# Minibinder design review: PtsN

The target is the PTS IIA-like nitrogen-regulatory protein PtsN from Rhodospirillales.

Target sequence: MKVRDLLSAESVIYPIRATSKKQVLEELAYHAANISGHNQRSIFDVILERERLGTTGIGRGVAIPHGKLPNLNRLYGVFGKLEKPVNFEAVDHQNIDLIFLLIAPESSGADHLQALSRISRLFRDSDVCKKLRATNDHNLLHKLLLDQAEPSSI

Starting binder sequence: SPALERAFEELLKDPSLNNVRMYAVFIAYVAGEPEMYLRVMARVTNPDVRRVLEEVYAAYERKLAQ

This is the structural model for those sequences.
């Protein structure tokens, strides 16, 4: 399972203009609904419930909201870049401006965890985050994510 | 699922304890696998990782009591 399999032009959102954690999650759920054909309220409810168990703001301005849904047949991802950083109660107390929503079928636990780990490793790279933050063009963001989502071999 | 358990164990080697916490919360709450969680935690030797797993599980137990 590769992060690039989660990325299409429609799943890269810039800018997100929401100003609160709840509004950010609502906007991501809207886009995830459009891409997956799933119900927006259901997506919002599962990712909000997950956030209430403890922030997915993993540090350095990054959050990875996630959840599982019934009647979903594959994983879906939505990358968003916020216009202004928002308080996600992140573990390092930094407001977030880069966000990746991940939704998965209930039966895909291992694939779901693997995708979550690959996304978190992608955003652990400070050069990747710096490039994403410097890019204010949708097509360039999409291309950059695709190029960086495949680990280079050395 | 043996594949999920292997994935969880491997990901606990992540150098970021923030990531380890996210994986632990995933197993306990999202995957809903508390027995697997406890099995894997019993095998962890790194004290910092064990502490994170203990903290997450204690919070999970408190939430169940509510």
């Amino acid at each position: 399972m590769k992060v690039r399999d989660l990325l299409s032009a429609e799943s890269v959102i810039y800018p997100i203009r929401a100003t609160s954690k709840k509004q950010v999650l609502e906007e991501l759920a809207y886009h995830a609904a459009n891409i997956s054909g799933h119900n927006q309220r259901s997506i919002f409810d599962v990712i909000l419930e997950r956030e209430r168990l403890g922030t997915t703001g993993i540090g350095r301005g990054v959050a990875i909201p996630h959840g599982k849904l019934p009647n979903l047949n594959r994983l879906y991802g939505v990358f968003g870049k916020l216009e202004k950083p928002v308080n996600f109660e992140a573990v390092d107390h930094q407001n977030i401006d880069l966000i990746f929503l991940l939704i998965a079928p209930e039966s895909s636990g291992a694939d779901h965890l693997q995708a979550l780990s690959r996304i978190s490793r992608l955003f652990r790279d400070s050069d990747v985050c710096k490039k994403l933050r410097a890019t204010n063009d949708h097509n360039l963001l999409h291309k950059l994510l695709l190029d960086q989502a495949e680990p280079s071999s050395i | 699922s043996p594949a999920l358990e292997r994935a969880f164990e491997e990901l606990l080697k992540d150098p970021s304890l923030n990531n380890v916490r996210m994986y632990a919360v995933f197993i306990a709450y999202v995957a809903g696998e508390p027995e697997m969680y406890l099995r894997v935690m019993a095998r962890v030797t790194n004290p910092d990782v064990r502490r994170v797993l203990e903290e997450v599980y204690a919070a999970y137990e408190r939430k169940l009591a509510q």

All structures and binding outcomes here are computed predictions, not laboratory measurements.

## Trial 1: I27L

The I27L variant is predicted to bind far less avidly than the baseline, which is the starting design. Binder I27, on helix 2, only grazes target L113, and with leucine there the complex has no reliable pose. So light a contact does not explain the loss, though moving the side chain's branch point may upset the binder's own packing. I27 stays.

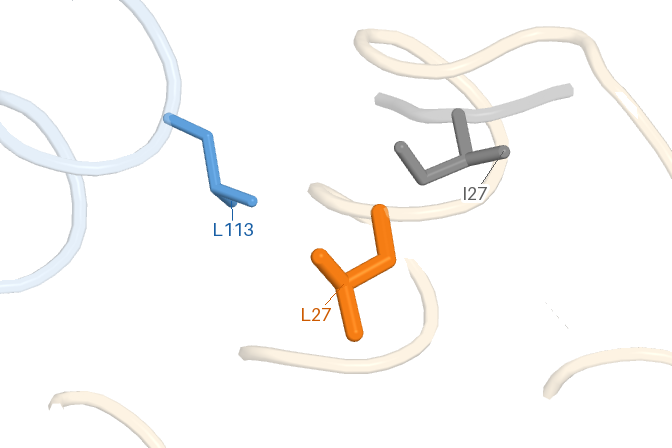
I27L beside target L113, with the old side chain in gray, the new one in orange and target residues in blue. The close-ups each come from a single predicted structure, whose polar contacts are dashed; some don't hold up in repeat predictions, and the text doesn't count them.

## Trial 2: A3E

The predicted effect of A3E on binding is positive. This position on binder helix 1 brushes target A110 both before and after the mutation. Glutamate near a helix's N-terminus can interact favorably with the helix dipole, but the contacts reveal no cause for the gain. A3E joins the baseline.

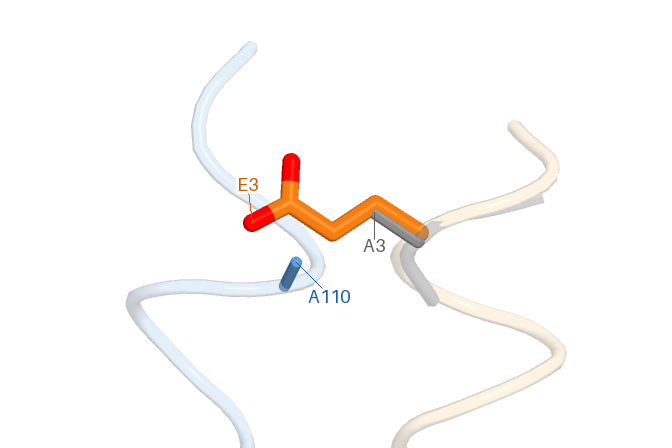
A3E with target A110.

## Trial 3: L4I

Benchmarked against the baseline, L4I ranks lower for predicted binding. Binder L4, on helix 1, rests against target G109, A110 and L113. Isoleucine keeps G109 and A110 but loses L113, and binder Y23 loses its contact with L113 too. Leucine branches farther from the backbone, which probably gives it the right shape to reach this hydrophobic spot. L4 is retained.

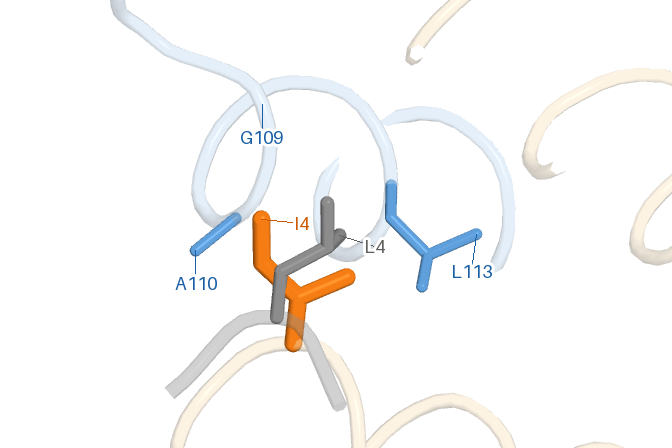
L4I with target G109, A110 and L113.

## Trial 4: Y29I

Checked in silico, Y29I looks like a downgrade. Binder Y29, on helix 2, lies against target L53. Isoleucine does the same, and binder M22 even picks up target I64, so the contacts do not account for the drop. The flat tyrosine ring may simply fit here more closely than a branched aliphatic group. Y29 stays.

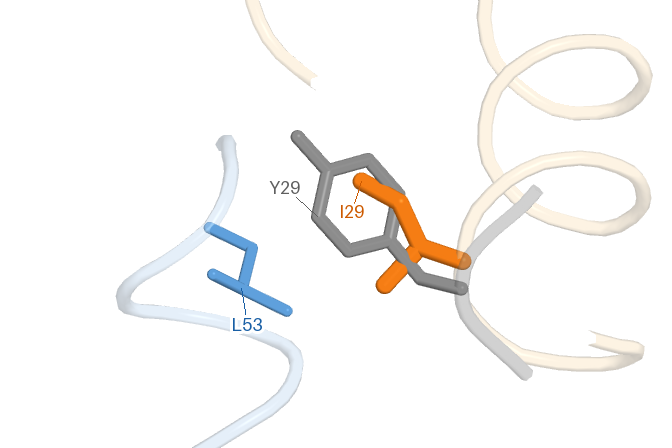
Y29I with target L53.

## Trial 5: R50K

I read the prediction for binder R50K as a non-event for binding. This residue is on binder helix 4 and is distinct from the target's own R50. Neither arginine nor lysine makes a lasting contact with the target, and the swap preserves the positive charge. The baseline is unchanged.

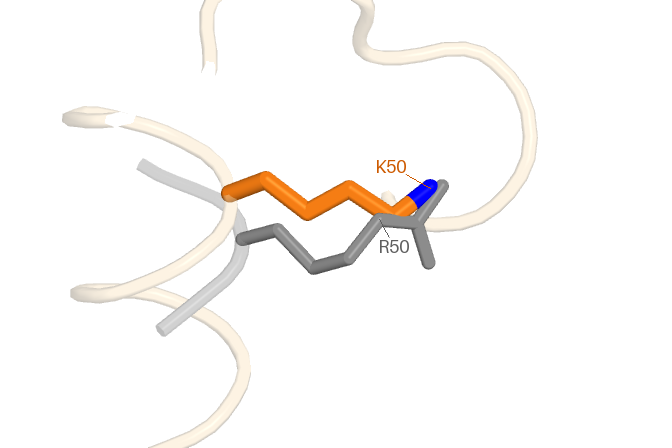
Binder R50K, with no target residue near enough to be drawn.

## Trial 6: L11W

The L11W variant is expected to bind far less avidly than the baseline. Binder L11, on helix 1, sits against target L113 and S117, whereas the tryptophan variant cannot be placed with confidence. The likely problem is bulk: a large, rigid indole needs more room against the target's helical surface than leucine does. L11 is kept.

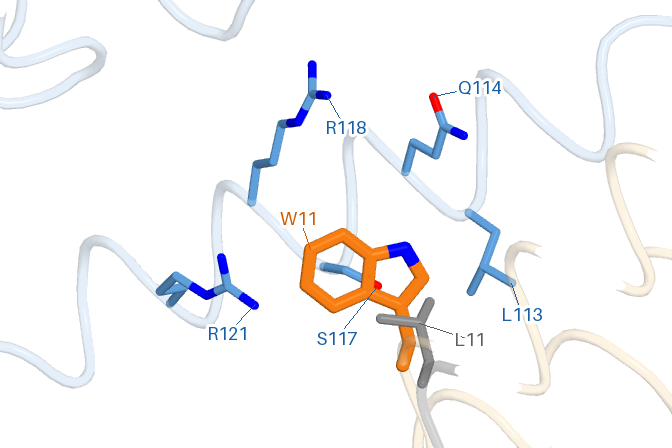
L11W with target L113, Q114, S117, R118 and R121.

## Trial 7: M22P

The computed effect of M22P on binding is strongly negative. Binder M22 reaches from helix 2 to target I58 and H66, and proline leaves the binding pose uncertain. Proline lacks methionine's reach and has no backbone NH for helical hydrogen bonding, so it probably harms both the contact and the helix that presents it. The mutation is dropped.

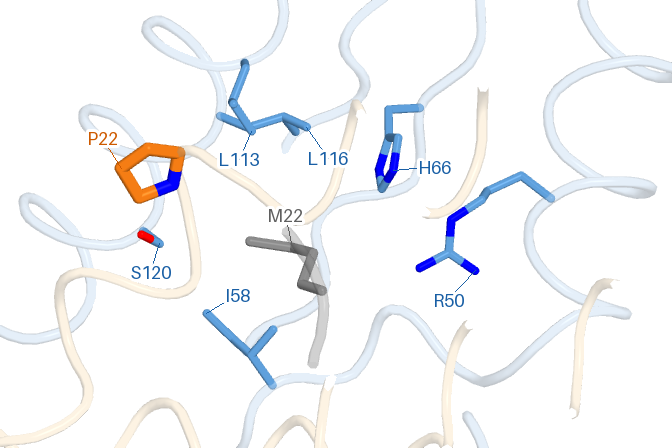
M22P laid onto the baseline pose, with target R50, I58, H66, L113, L116 and S120.

## Trial 8: E3M

Against the baseline, E3M ranks about equally for predicted binding. Methionine skims target A110 just as binder E3 does. Since an uncharged side chain serves as well, the earlier gain is unlikely to depend on glutamate's charge. Both residues are longer than alanine and comfortable in helices, but the cause remains open. E3 stays.

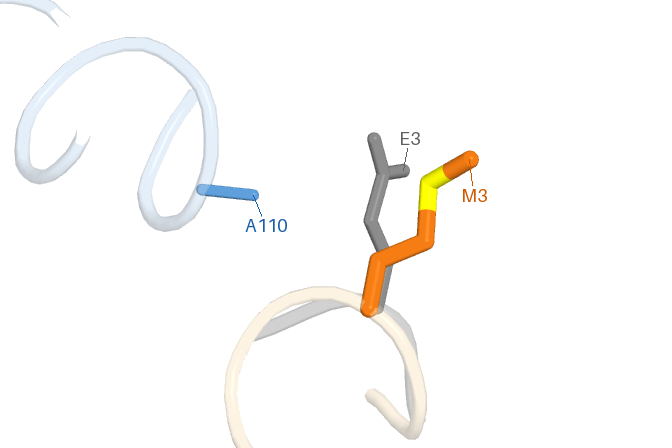
E3M with target A110.

## Trial 9: S16A

In silico, S16A looks like a major downgrade. Binder S16 lies in the loop between helices 1 and 2 and makes only glancing contact with target R124. With alanine, no dependable pose emerges. That contact seems too slight to explain the result. The serine hydroxyl may instead help shape the loop, which also carries binder D14, the salt-bridge partner of R124 in the starting design. S16 is retained.

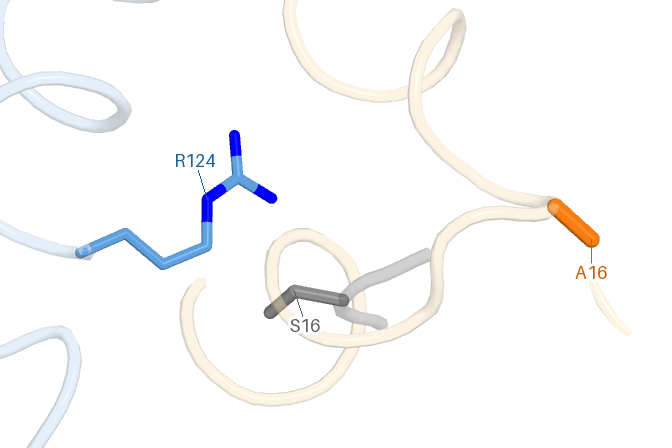
S16A laid onto the baseline pose, with target R124.

## Trial 10: M22L

As I read the prediction, M22L is a gain for binding. Binder M22 contacts target I58 and H66 in the baseline, while leucine keeps I58 and trades H66 for L116. Leucine is hydrophobic and less flexible than methionine, so it plausibly settles better between these aliphatic partners. Unlike proline, it also supports the helix. The baseline now carries A3E and M22L.

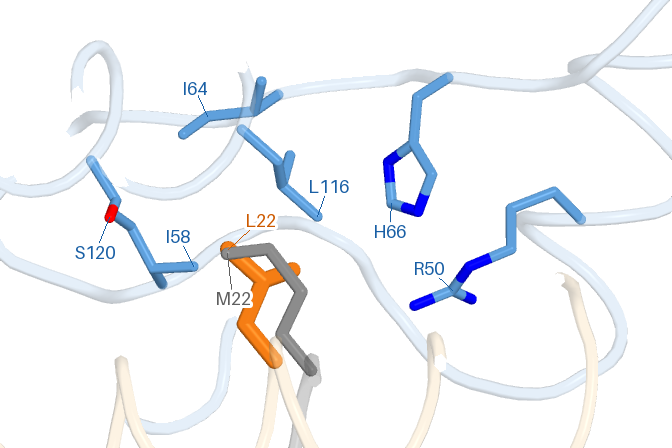
M22L with target R50, I58, I64, H66, L116 and S120.

## Trial 11: L22R

The L22R variant is predicted to bind much less avidly than the baseline. Binder L22 nestles against target I58 and L116, and the arginine variant yields no credible pose. A long, charged side chain is probably costly to bury among these nonpolar residues, with target R50 nearby as a possible source of repulsion. L22 stays.

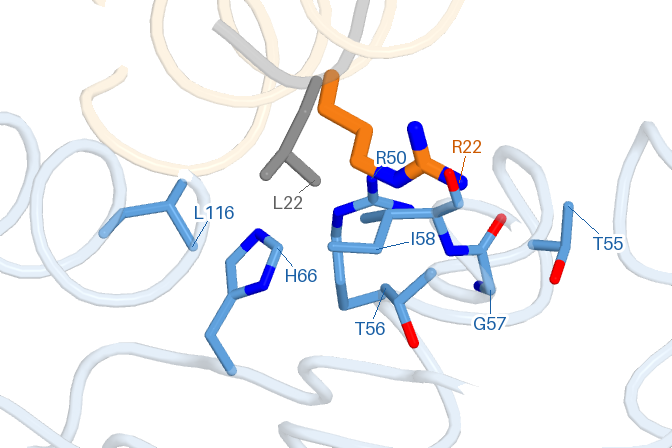
L22R with target R50, T55, T56, G57, I58, H66 and L116.

## Trial 12: F8W

The modelled effect of F8W on binding is neutral. Binder F8, on helix 1, only just reaches target L113, and the larger tryptophan makes fuller contact with it. There appears to be room for a bigger ring here, but the added contact brings no clear benefit. F8 is kept.

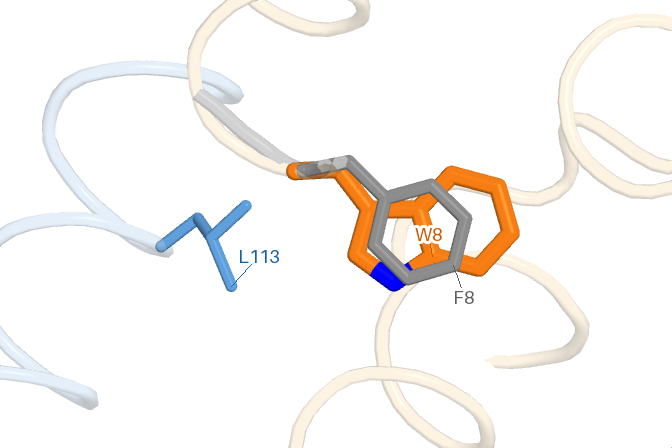
F8W with target L113.

## Trial 13: L4F

Set against the baseline, L4F ranks far lower for predicted binding. Binder L4 contacts target A110 and L113, but phenylalanine holds no stable contact, and the binder shifts to a different pose. Together with L4I, this suggests that hydrophobicity alone is insufficient and that the site selects for leucine's size and shape. L4 stays.

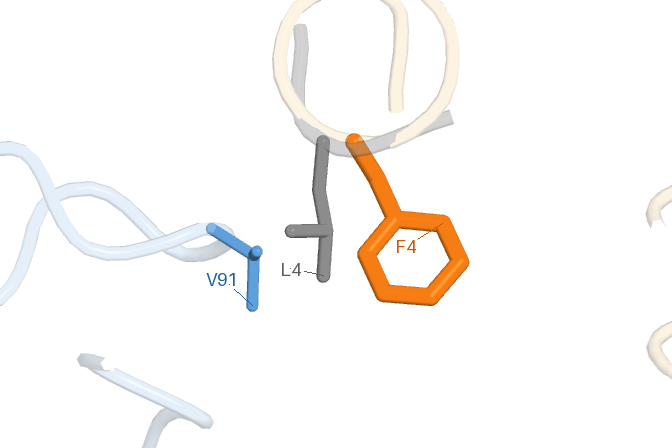
L4F with the two binders superimposed, beside target V91.

## Trial 14: Y23Q

Checked computationally, Y23Q looks like a severe downgrade. Binder Y23, on helix 2, lies across target L113 and S117 and hydrogen-bonds to S120. With glutamine, the complex has no trustworthy pose. Glutamine can form hydrogen bonds, but it probably cannot replace a broad ring that both covers the surface and positions a hydroxyl. Y23 is retained.

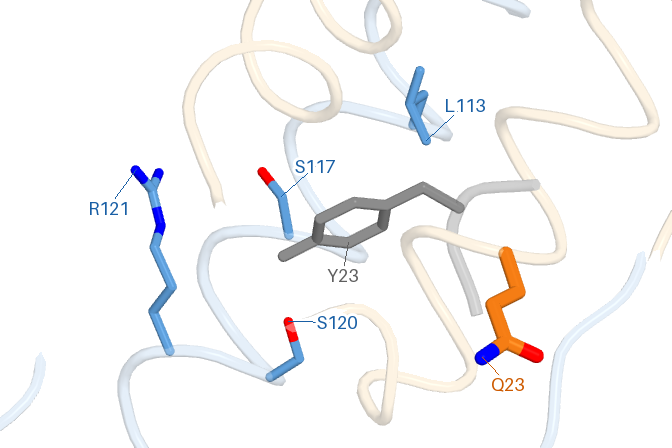
Y23Q laid onto the baseline pose, with target L113, S117, S120 and R121.

## Trial 15: Y29W

The way I see it, Y29W is a large predicted loss for binding. Binder Y29 leans on target L53, while the tryptophan variant has no well-defined placement. Both the smaller isoleucine and the larger tryptophan fall short, which suggests a preference for tyrosine's dimensions or possibly its hydroxyl. Y29 stays.

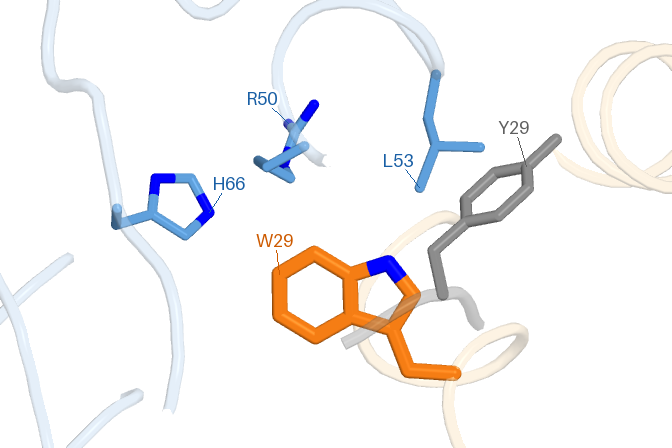
Y29W laid onto the baseline pose, with target R50, L53 and H66.

## Trial 16: N18D

The N18D variant is expected to bind about as well as the baseline. Binder N18, on helix 2, hydrogen-bonds to the backbone of target I58 and rests against V91, both loop residues. Aspartate has no side-chain hydrogen-bond donor and only brushes them. Either these contacts contribute little or something unseen compensates for their loss. N18 is kept.

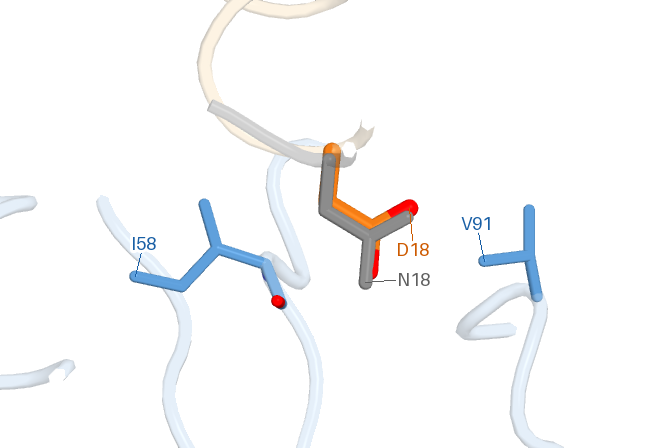
N18D with target I58 and V91.

## Trial 17: V25S

The predicted effect of V25S on binding is positive. Binder V25, on helix 2, presses against target R50. Serine hardly reaches that residue, but binder Y29, one helical turn along, now contacts it. The smaller, polar side chain may leave room for the arginine to settle against the tyrosine ring. V25S is carried forward.

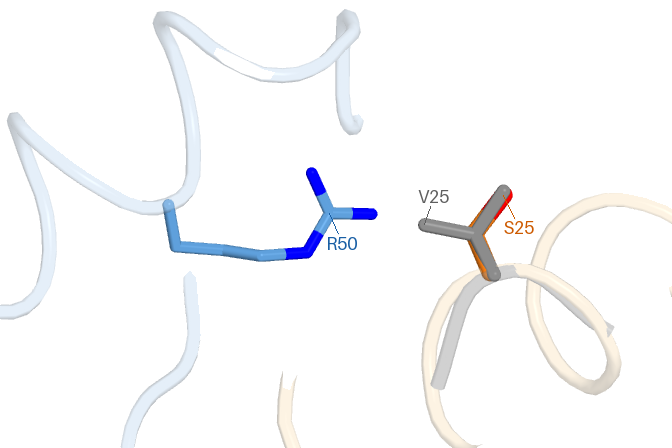
V25S with target R50.

## The resulting design

The best design combines A3E, M22L and V25S. It ranks far above the starting design for predicted binding, and its interface is modelled with confidence.

Final binder sequence: SPELERAFEELLKDPSLNNVRLYASFIAYVAGEPEMYLRVMARVTNPDVRRVLEEVYAAYERKLAQ

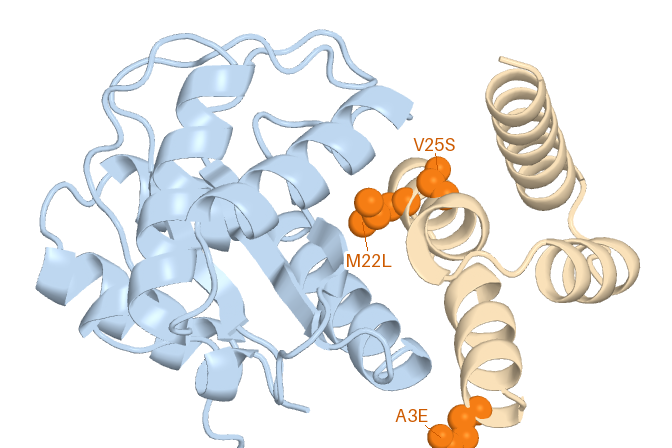
The final complex, with the target in pale blue, the binder in pale orange and the side chains that differ from the start as orange spheres.

## What this target wants from a binder

The predictions favor closely fitted hydrophobic side chains along the target's helical stretch from A110 to S120. Binder L4 covers target A110 and L113, and binder L11 covers L113 and S117. Binder Y23 adds a ring over L113 and S117 and a hydrogen bond to S120. Binder F26 contacts target H112, L113 and L116, although its contribution is untested. At binder position 22, leucine is the best residue tried for spanning target I58 and L116.

Around target R50 and L53, the models prefer tyrosine at binder position 29 and serine over valine at 25. Binder V30 contacts target R50 and K68, with a backbone hydrogen bond to the latter, and binder K63 meets target L53. In the binder's loop, D14 forms a salt bridge with target R124 and P15 rests against it. These supporting residues are also untested.

Binder positions 8, 18 and 50 tolerate the similar residues tried, and position 3 does better with glutamate or methionine than with alanine. The predictions argue against larger aromatics at binder positions 4, 11 and 29, isoleucine at 4 or 29, proline or arginine at 22, and glutamine at 23. They also favor keeping binder S16 and I27, where even modest changes are very costly despite minimal contact with the target.